Student: The target is a TfoX C-terminal domain-containing protein from Corallincola, possibly just one domain of it: MPARKNSQAWDEIAALPNLGTVSAKMLLAAGIASLTELQALGAVRCFLRVEQQLLKPPSLNLLYALEGALVNTHWCTVKREMGGQLILELDAARQALKA

The starting design is a nanobody: QVQLQESGGGLVQAGGSLTLSCAVSGLTFGIRTLGWFRQAPGKEREFVAAISWSSGITYYTDSVKGRFTISRDNAKNTVFLQMNSLKPEDTAVYYCAALRAEYDSSRGLYRFYLYWGQGTQVTVSS

In silico complex, binder last:
Amino acid sequence: MPARKNSQAWDEIAALPNLGTVSAKMLLAAGIASLTELQALGAVRCFLRVEQQLLKPPSLNLLYALEGALVNTHWCTVKREMGGQLILELDAARQALKA
Amino acid sequence: QVQLQESGGGLVQAGGSLTLSCAVSGLTFGIRTLGWFRQAPGKEREFVAAISWSSGITYYTDSVKGRFTISRDNAKNTVFLQMNSLKPEDTAVYYCAALRAEYDSSRGLYRFYLYWGQGTQVTVSS
């Protein structure tokens, strides 16, 4: 028997690098419950789905954390090295949703 | 392809102001977002500001908030960076960047292509 018999719906996501219980719950509320789904959507589309579920936009740190989880890299490094490109992609994807 | 030409760089005293311009030409279909990056000597290129081509929503790195303003003139295919309260730390080569989006129907998602200008030098003397 595993050490625990019950698991939370967010456990898989919360175990990923840069992510924890708070971010995993936000992703679950947006319909993203697995690494497979996160990989299929990518960081930008996942961020947008979370944004659509919230009354206010999530922190851009979540965007960096999502990308870092996908490429196994700390979110601070992602912000420094890829942050600008991710912001441009986020904005472009946001515009595409309005079309 | 997409061509980006920066202008407006130069030497300015600390506390001064400068306006950078970026003219966009060539294959402009699908351009969604434009931005400014900068690279100081010995450092990696870093994000400064971005603006949505269509909606005008803006994004800024923390160190420039309240001092820099990005804007656009879509009729002239031009993006601007107004830089106020300049500091020696703002010294860098400033690059215009454009992100073009193309829908990939086979994958059901957009592909993004990032284009860069040649850069314009901004030097802030103490």

How does it sit on the target?

Tutor: All structures and binding changes here are computed predictions, not laboratory measurements. Numbering runs sequentially along each chain, with no antibody scheme.

The nanobody lies against a helix near the target's C-terminus. From its first two binding loops, CDR1 and CDR2, Thr33, Ser52 and Tyr59 hydrogen-bond to target Asp91, while Ser52, Ser54 and the Arg32 backbone bond to target Gln95. Framework residues Phe37 and Phe47 cover target Gly84, Ile87 and Leu88. In CDR3, Leu99, Tyr110, Phe112 and Leu114 line the helix between target Gln85 and Ala96.

Student: What happens with Ile31Thr, Arg32Ala and Thr33Asn in the nanobody's CDR1?

Tutor: That candidate ranks lower than the start, which remains the working design. Ile31 has no steady contact, but Arg32 rests against target Ala92 and Gln95, and Thr33 bonds to target Asp91 and the helix backbone. The substitutions may disturb those contacts, though the candidate has no reliable pose to confirm it.

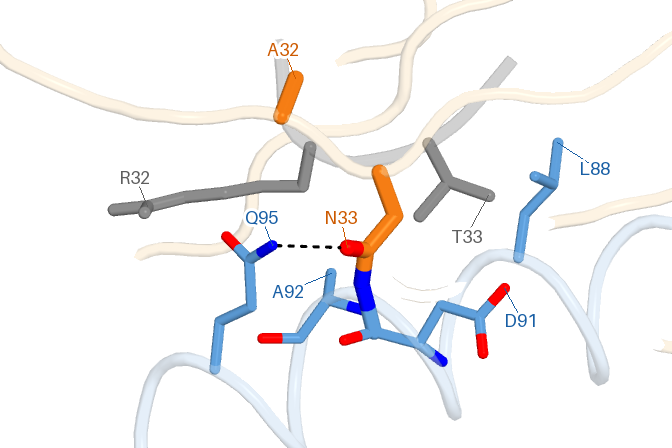
Thr33Asn and Arg32Ala are shown with old side chains in gray, new ones in orange, and target Leu88, Asp91, Ala92 and Gln95 in blue. Throughout, dashed lines are the polar contacts of just the one model drawn; the text counts only contacts that most of the models share.

Student: How about Ser54Pro and Tyr59His in CDR2, with Gly108Leu in CDR3?

Tutor: Together they are predicted to impair binding. Proline lacks the hydroxyl that Ser54 offers target Gln95, and histidine may not reach target Asp91 and Arg94 as Tyr59 does. Gly108 only grazes target Arg45. The new placement is uncertain, so these are inferences.

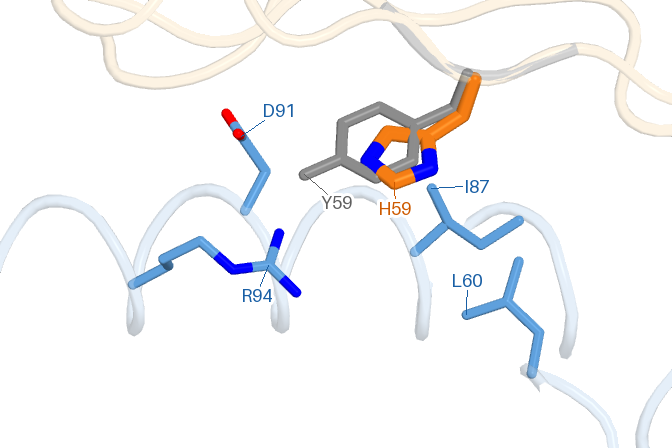
Tyr59His is laid onto the earlier design's pose beside target Ile87, Asp91 and Arg94.

Student: And Ile51Leu, Tyr59Phe and Phe112Tyr?

Tutor: Predicted affinity decreases. Position 59 loses the hydroxyl that bonds to target Asp91 and Arg94, while 112 gains one where its ring meets target Glu89, Ala92 and Ala93. Ile51, in CDR2, hardly reaches the target. Either hydroxyl change could matter, but no dependable pose emerges.

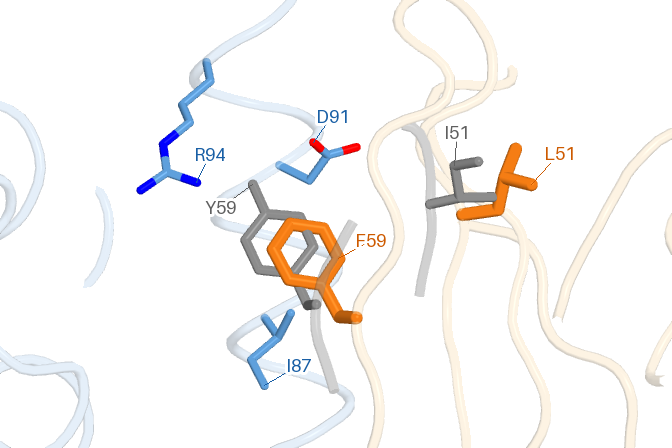
Tyr59Phe and Ile51Leu appear with target Ile87, Asp91 and Arg94.

Student: What does Leu109Glu do alone in CDR3?

Tutor: It is expected to hurt. Leu109 just brushes target Arg45, so a negative charge might seem welcome there. Yet the candidate cannot be placed with confidence, and the contacts don't explain the result.

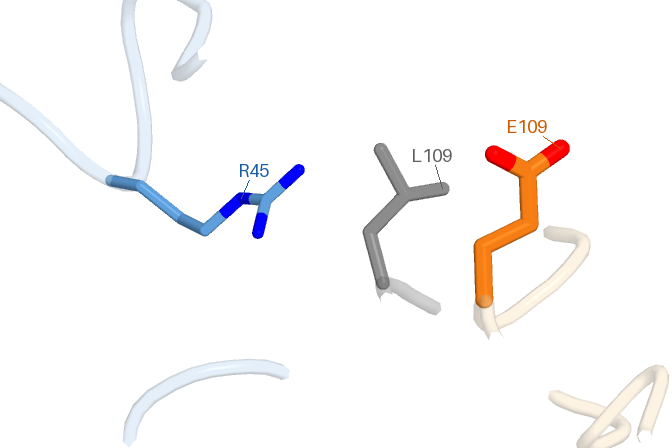
Leu109Glu is shown with target Arg45.

Student: What about Thr33Glu, Ser54Thr and Gly108Asp?

Tutor: That candidate is inferior by the score, and its pose is unresolved. Glutamate would put a negative charge beside target Asp91, where Thr33 makes a hydrogen bond, so repulsion is plausible. The substitutions at 54, by target Gln95, and 108, near target Arg45, can't be judged separately.

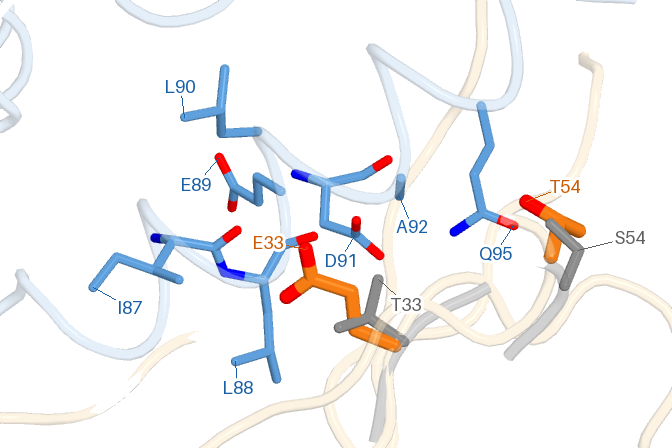
Thr33Glu and Ser54Thr are overlaid on the earlier pose, with target Leu88, Asp91, Ala92 and Gln95.

Student: How do Thr33Ser, Ala50Val and Ser52Glu fare?

Tutor: They rank lower, again without a trustworthy pose. Ser52 bonds to target Asp91 and Gln95, and a longer, acidic side chain may suit that spot poorly. Losing the methyl at 33 or adding bulk at 50, both near target Leu88, could also contribute.

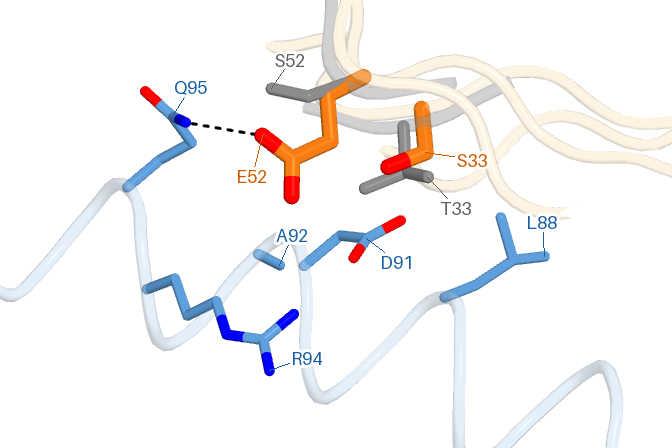
Thr33Ser and Ser52Glu are drawn with target Leu88, Asp91, Arg94 and Gln95.

Student: And Ile51Tyr with Ser52Lys?

Tutor: The pair is predicted to impair binding. Lysine could in principle pair with target Asp91, but it is much longer than the serine bonded there, and tyrosine adds bulk next door. Crowding is my guess, since the predicted arrangement is unreliable.

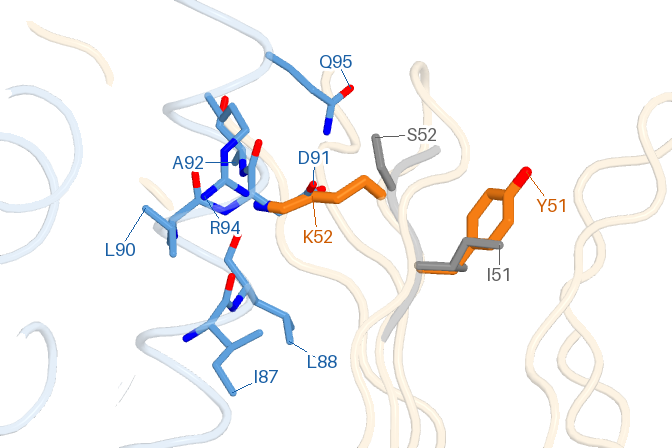
Ser52Lys and Ile51Tyr are placed on the earlier pose near target Asp91, Arg94 and Gln95.

Student: What does Arg32Trp do by itself?

Tutor: Predicted affinity increases greatly, and this becomes the working design. Tryptophan keeps the backbone hydrogen bond to target Gln95 but gives up arginine's packing against target Ala92 and Gln95. Meanwhile its neighbour Ile31 settles onto target Ala92, Gln95 and Ala96, and Thr33 loses its bond to the backbone of target Leu88. The benefit may be indirect, through a repositioned CDR1, since the new ring makes no steady contact itself.

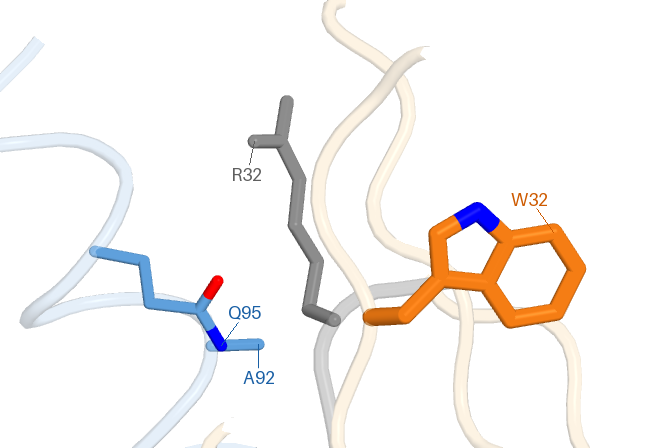
Arg32Trp is shown beside target Ala92 and Gln95.

Student: On that background, what about Ser52Thr, Ser54Leu and Leu99Tyr?

Tutor: The candidate ranks far lower and has no convincing pose. Leucine at 54 cannot make serine's side-chain bond to target Gln95, and threonine adds a branch beside target Asp91. Tyrosine may be too large where Leu99 meets target Leu88 and Glu89. Any of these could be responsible.

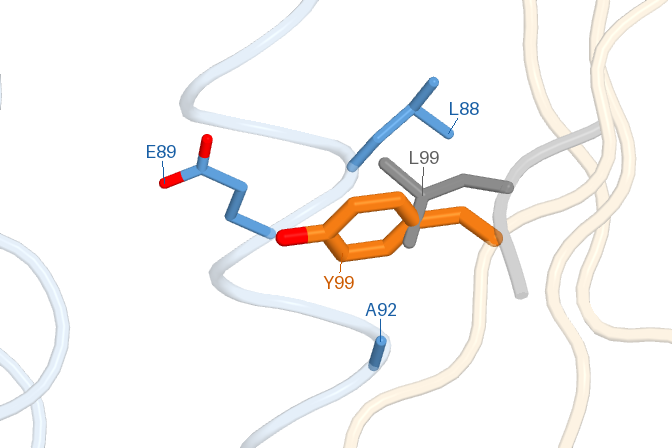
Leu99Tyr appears with target Leu88, Glu89 and Ala92.

Student: And Thr33Ser with Ser54Ile?

Tutor: They are expected to hurt. Ser33 still touches target Leu88 and bonds to target Asp91, but lacks the bonds Thr33 now makes to target Gln95 and the Ala92 backbone. Ile54 has no steady contact, and both it and Ser52 are left without a bond to Gln95. The thinner polar network probably accounts for the decline.

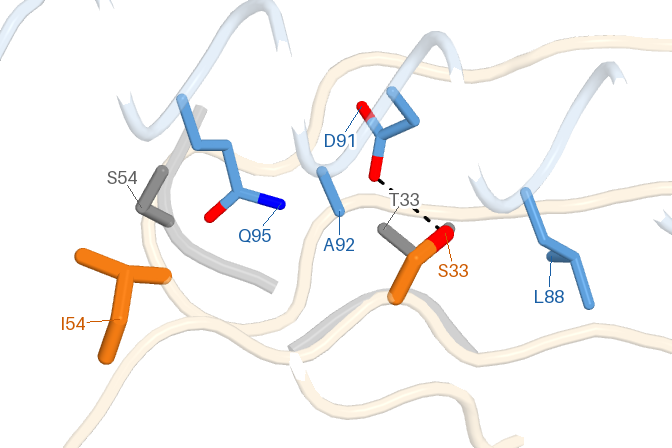
Thr33Ser and Ser54Ile are shown with target Leu88, Asp91, Ala92 and Gln95.

Student: What comes of Ala101Val, Leu109Asp and Tyr110Phe in CDR3?

Tutor: They are predicted to improve binding, and all three join the working design. Val101 packs against target Ala92, which alanine scarcely reaches. Asp109 forms a salt bridge with target Arg45. Where Tyr110 touches target Ala96, Phe110 nestles among target Arg45, Leu48, Ala93 and Leu97, a largely nonpolar patch that may prefer a ring without a hydroxyl. No single substitution can take the credit, and the earlier glutamate at 109 warns against assuming that charge is enough.

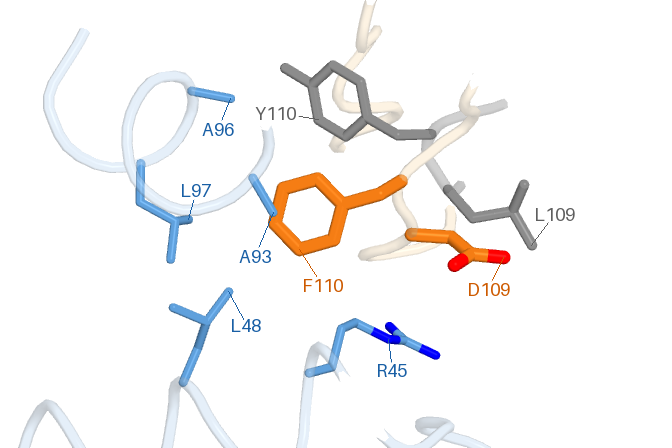
Tyr110Phe and Leu109Asp are drawn with target Arg45, Leu48, Ala93, Ala96 and Leu97.

Student: What about Gly108Asp with Asp109Val?

Tutor: This candidate is superior by the score and becomes the working design. In place of glycine's backbone bond to target Arg45, Asp108 makes salt bridges with target Arg45 and Arg49. Val109 gives up the bridge at its own position and lies against target Leu41, while Phe112 gains contact with target Val44. Moving the charge along the loop seems to match acid to base and nonpolar to nonpolar. Gly108Asp also appears in an earlier, lower-ranked candidate, so its context apparently matters.

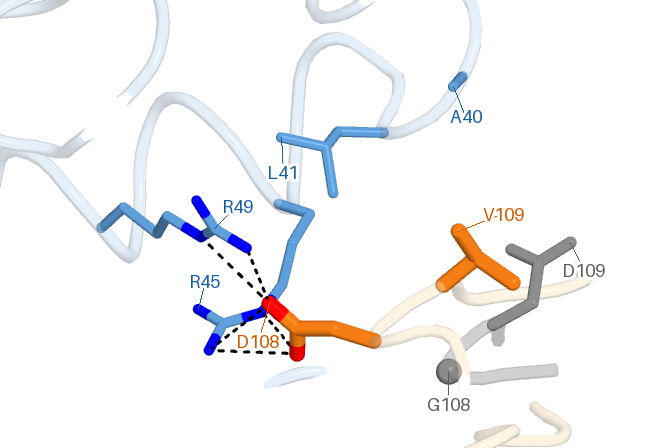
Gly108Asp and Asp109Val appear with target Ala40, Leu41, Arg45 and Arg49.

Student: How does Ser52Gln fare?

Tutor: Predicted affinity decreases. Glutamine keeps the bond to target Asp91 and leans on target Gln95, but Thr33 loses its hold on Asp91, and the Trp32 backbone lets go of Gln95. A longer side chain here seems to displace its neighbours, which fits the other candidates that enlarge position 52.

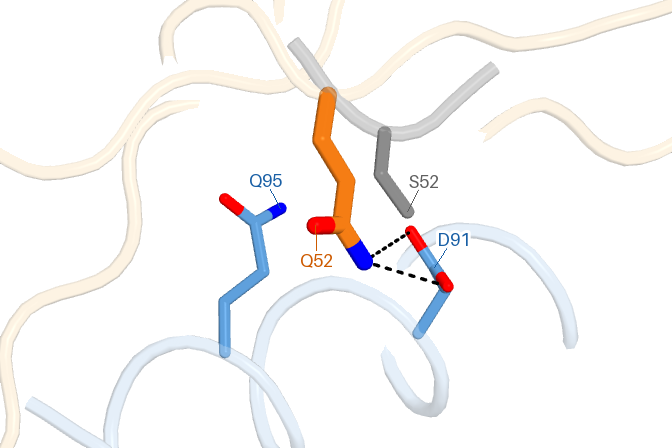
Ser52Gln is shown with target Asp91 and Gln95.

Student: And Ile31Leu with Arg107Lys?

Tutor: The ranking is essentially unchanged, so the working design stays. Leucine covers target Gln95 and Ala96 as isoleucine does, and in CDR3 lysine, like arginine, only skims target Leu41. Both substitutions preserve the local chemistry.

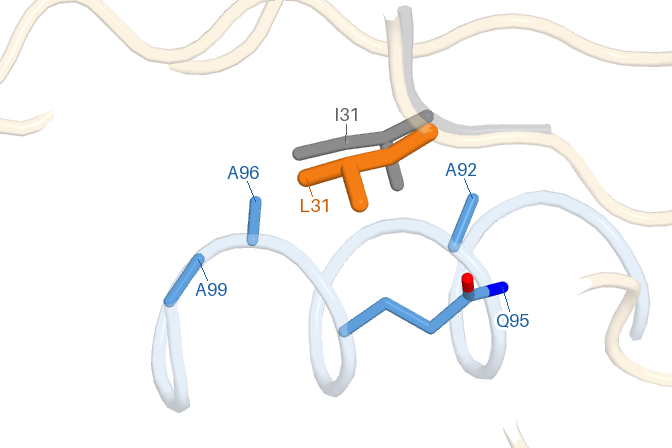
Ile31Leu is drawn with target Ala92, Gln95, Ala96 and Ala99.

Student: What happens with Asp108Ser and Leu114Ala?

Tutor: They are predicted to impair binding severely. Serine loses the salt bridges to target Arg45 and Arg49, and alanine no longer reaches target Gln85. Phe112 also slips off target Val44. CDR3 thus loses support in separate places, though the cost can't be divided between the substitutions.

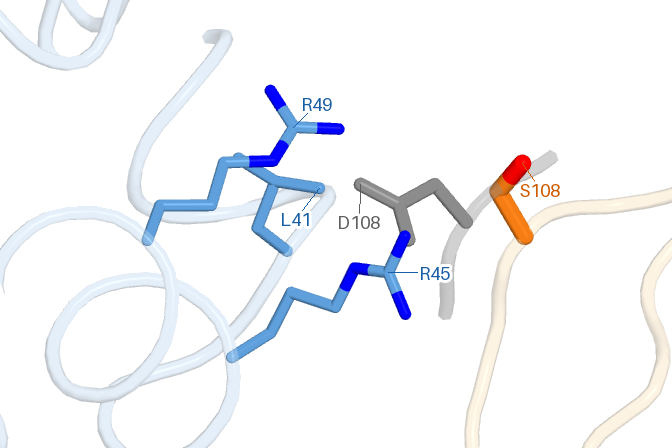
Asp108Ser appears with target Leu41, Arg45 and Arg49.

Student: What about Arg107His alone?

Tutor: Predicted affinity stays about level, and the substitution isn't kept. Either side chain makes only glancing contact with target Leu41, suggesting that this position contributes little to the interface.

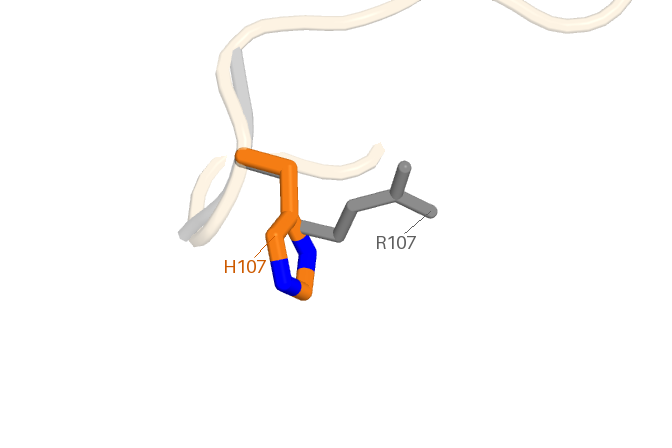
Arg107His is shown with no target residue close enough to be drawn.

Student: How about Trp32Lys with Val101Trp?

Tutor: That candidate is far inferior by the score. Lys32 lies against target Ala92 and Gln95, much like the original arginine, and Ile31 loses target Gln95 and Ala96. Trp101 touches Ala96 instead of valine's partner, Ala92. Hydrogen bonds are gained elsewhere, so the lost Ile31 packing may matter more than they do. Either substitution could cause that loss.

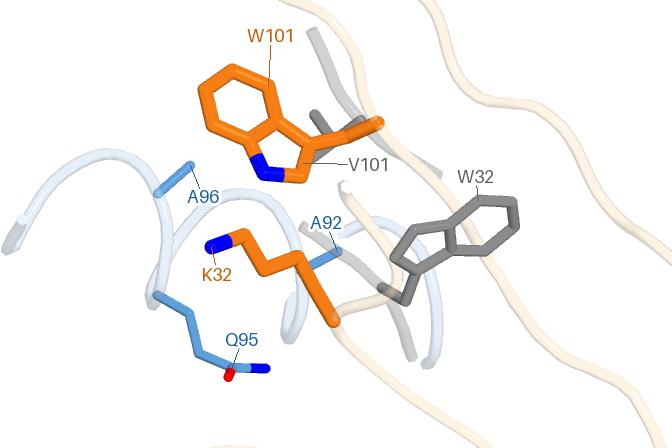
Trp32Lys and Val101Trp are drawn with target Ala92, Gln95 and Ala96.

Student: And Thr33Ile?

Tutor: It ranks lower. Isoleucine packs against target Leu88 and Ala92 but cannot reproduce threonine's hydrogen bonds to target Asp91, Gln95 and the Ala92 backbone. The framework phenylalanines lose some contact too. Since serine, which keeps the hydroxyl, also appears only in lower-ranked candidates, this site may need threonine's hydroxyl and methyl together.

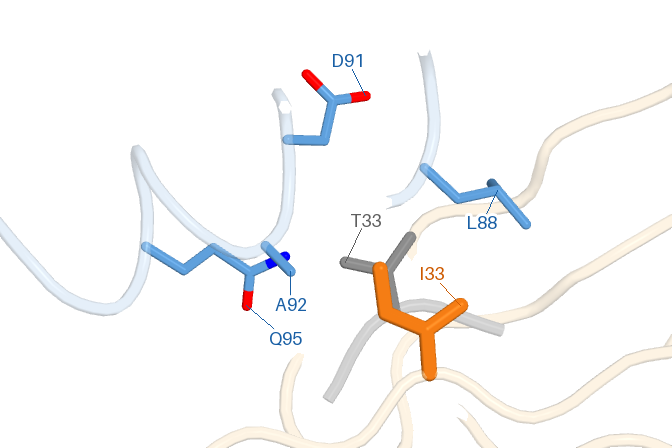
Thr33Ile is shown with target Leu88, Asp91, Ala92 and Gln95.

Student: What does Phe112Leu do?

Tutor: Predicted affinity decreases sharply. Phenylalanine spans target Val44, Glu89 and Ala93, whereas leucine retains only Glu89, and nearby Leu114 loses target Gln85. Being hydrophobic seems insufficient here: the ring's size and shape probably let it bridge the target's helices.

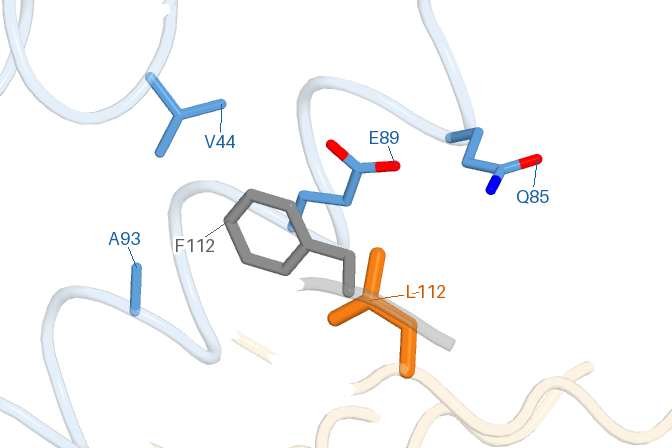
Phe112Leu appears with target Val44, Gln85, Glu89 and Ala93.

Student: Which design is best overall?

Tutor: The one carrying Arg32Trp, Ala101Val, Gly108Asp, Leu109Val and Tyr110Phe relative to the start. It ranks far higher than the starting design, and its interface is predicted with confidence.

Its sequence is: QVQLQESGGGLVQAGGSLTLSCAVSGLTFGIWTLGWFRQAPGKEREFVAAISWSSGITYYTDSVKGRFTISRDNAKNTVFLQMNSLKPEDTAVYYCAALRVEYDSSRDVFRFYLYWGQGTQVTVSS

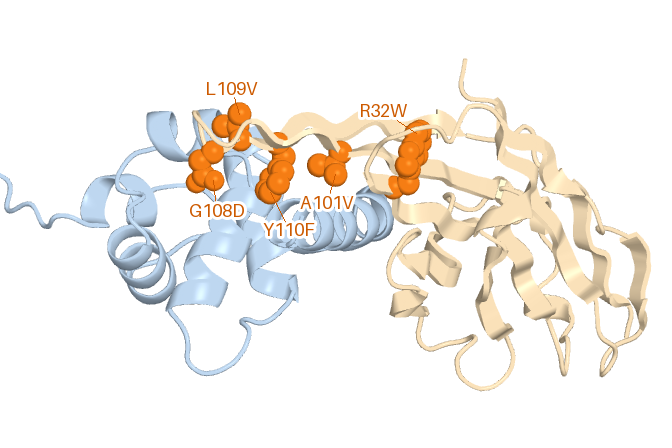
The whole final complex is shown with the target in pale blue, the binder in pale orange, and side chains that differ from the start as orange spheres.

Student: So what does this target want from a binder?

Tutor: The predictions favor hydroxyl groups around target Asp91 and Gln95, supplied by the binder's compact Thr33, Ser52 and Ser54, along with Tyr59. Beside them, binder Phe37, Phe47 and Leu99 cover the surface around target Leu88, though no candidate tests those phenylalanines. Tryptophan is favored at binder position 32, apparently because it lets Ile31 lie against the helix, where leucine serves about as well.

In CDR3, they favor an acid at 108 facing target Arg45 and Arg49, supported by nonpolar side chains: Val101 on target Ala92, Val109 on target Leu41, Leu114 on target Gln85, and the rings of Phe110 and Phe112 reaching across the helices. The case for Phe112 is the most direct, as the others change in groups. Position 107 tolerates lysine or histidine.

They disfavor enlarging Ser52, replacing Thr33, shrinking Phe112, and combinations that strip out the acid at 108, remove the hydroxyl at 54 or 59, or put a long, charged side chain beside target Asp91.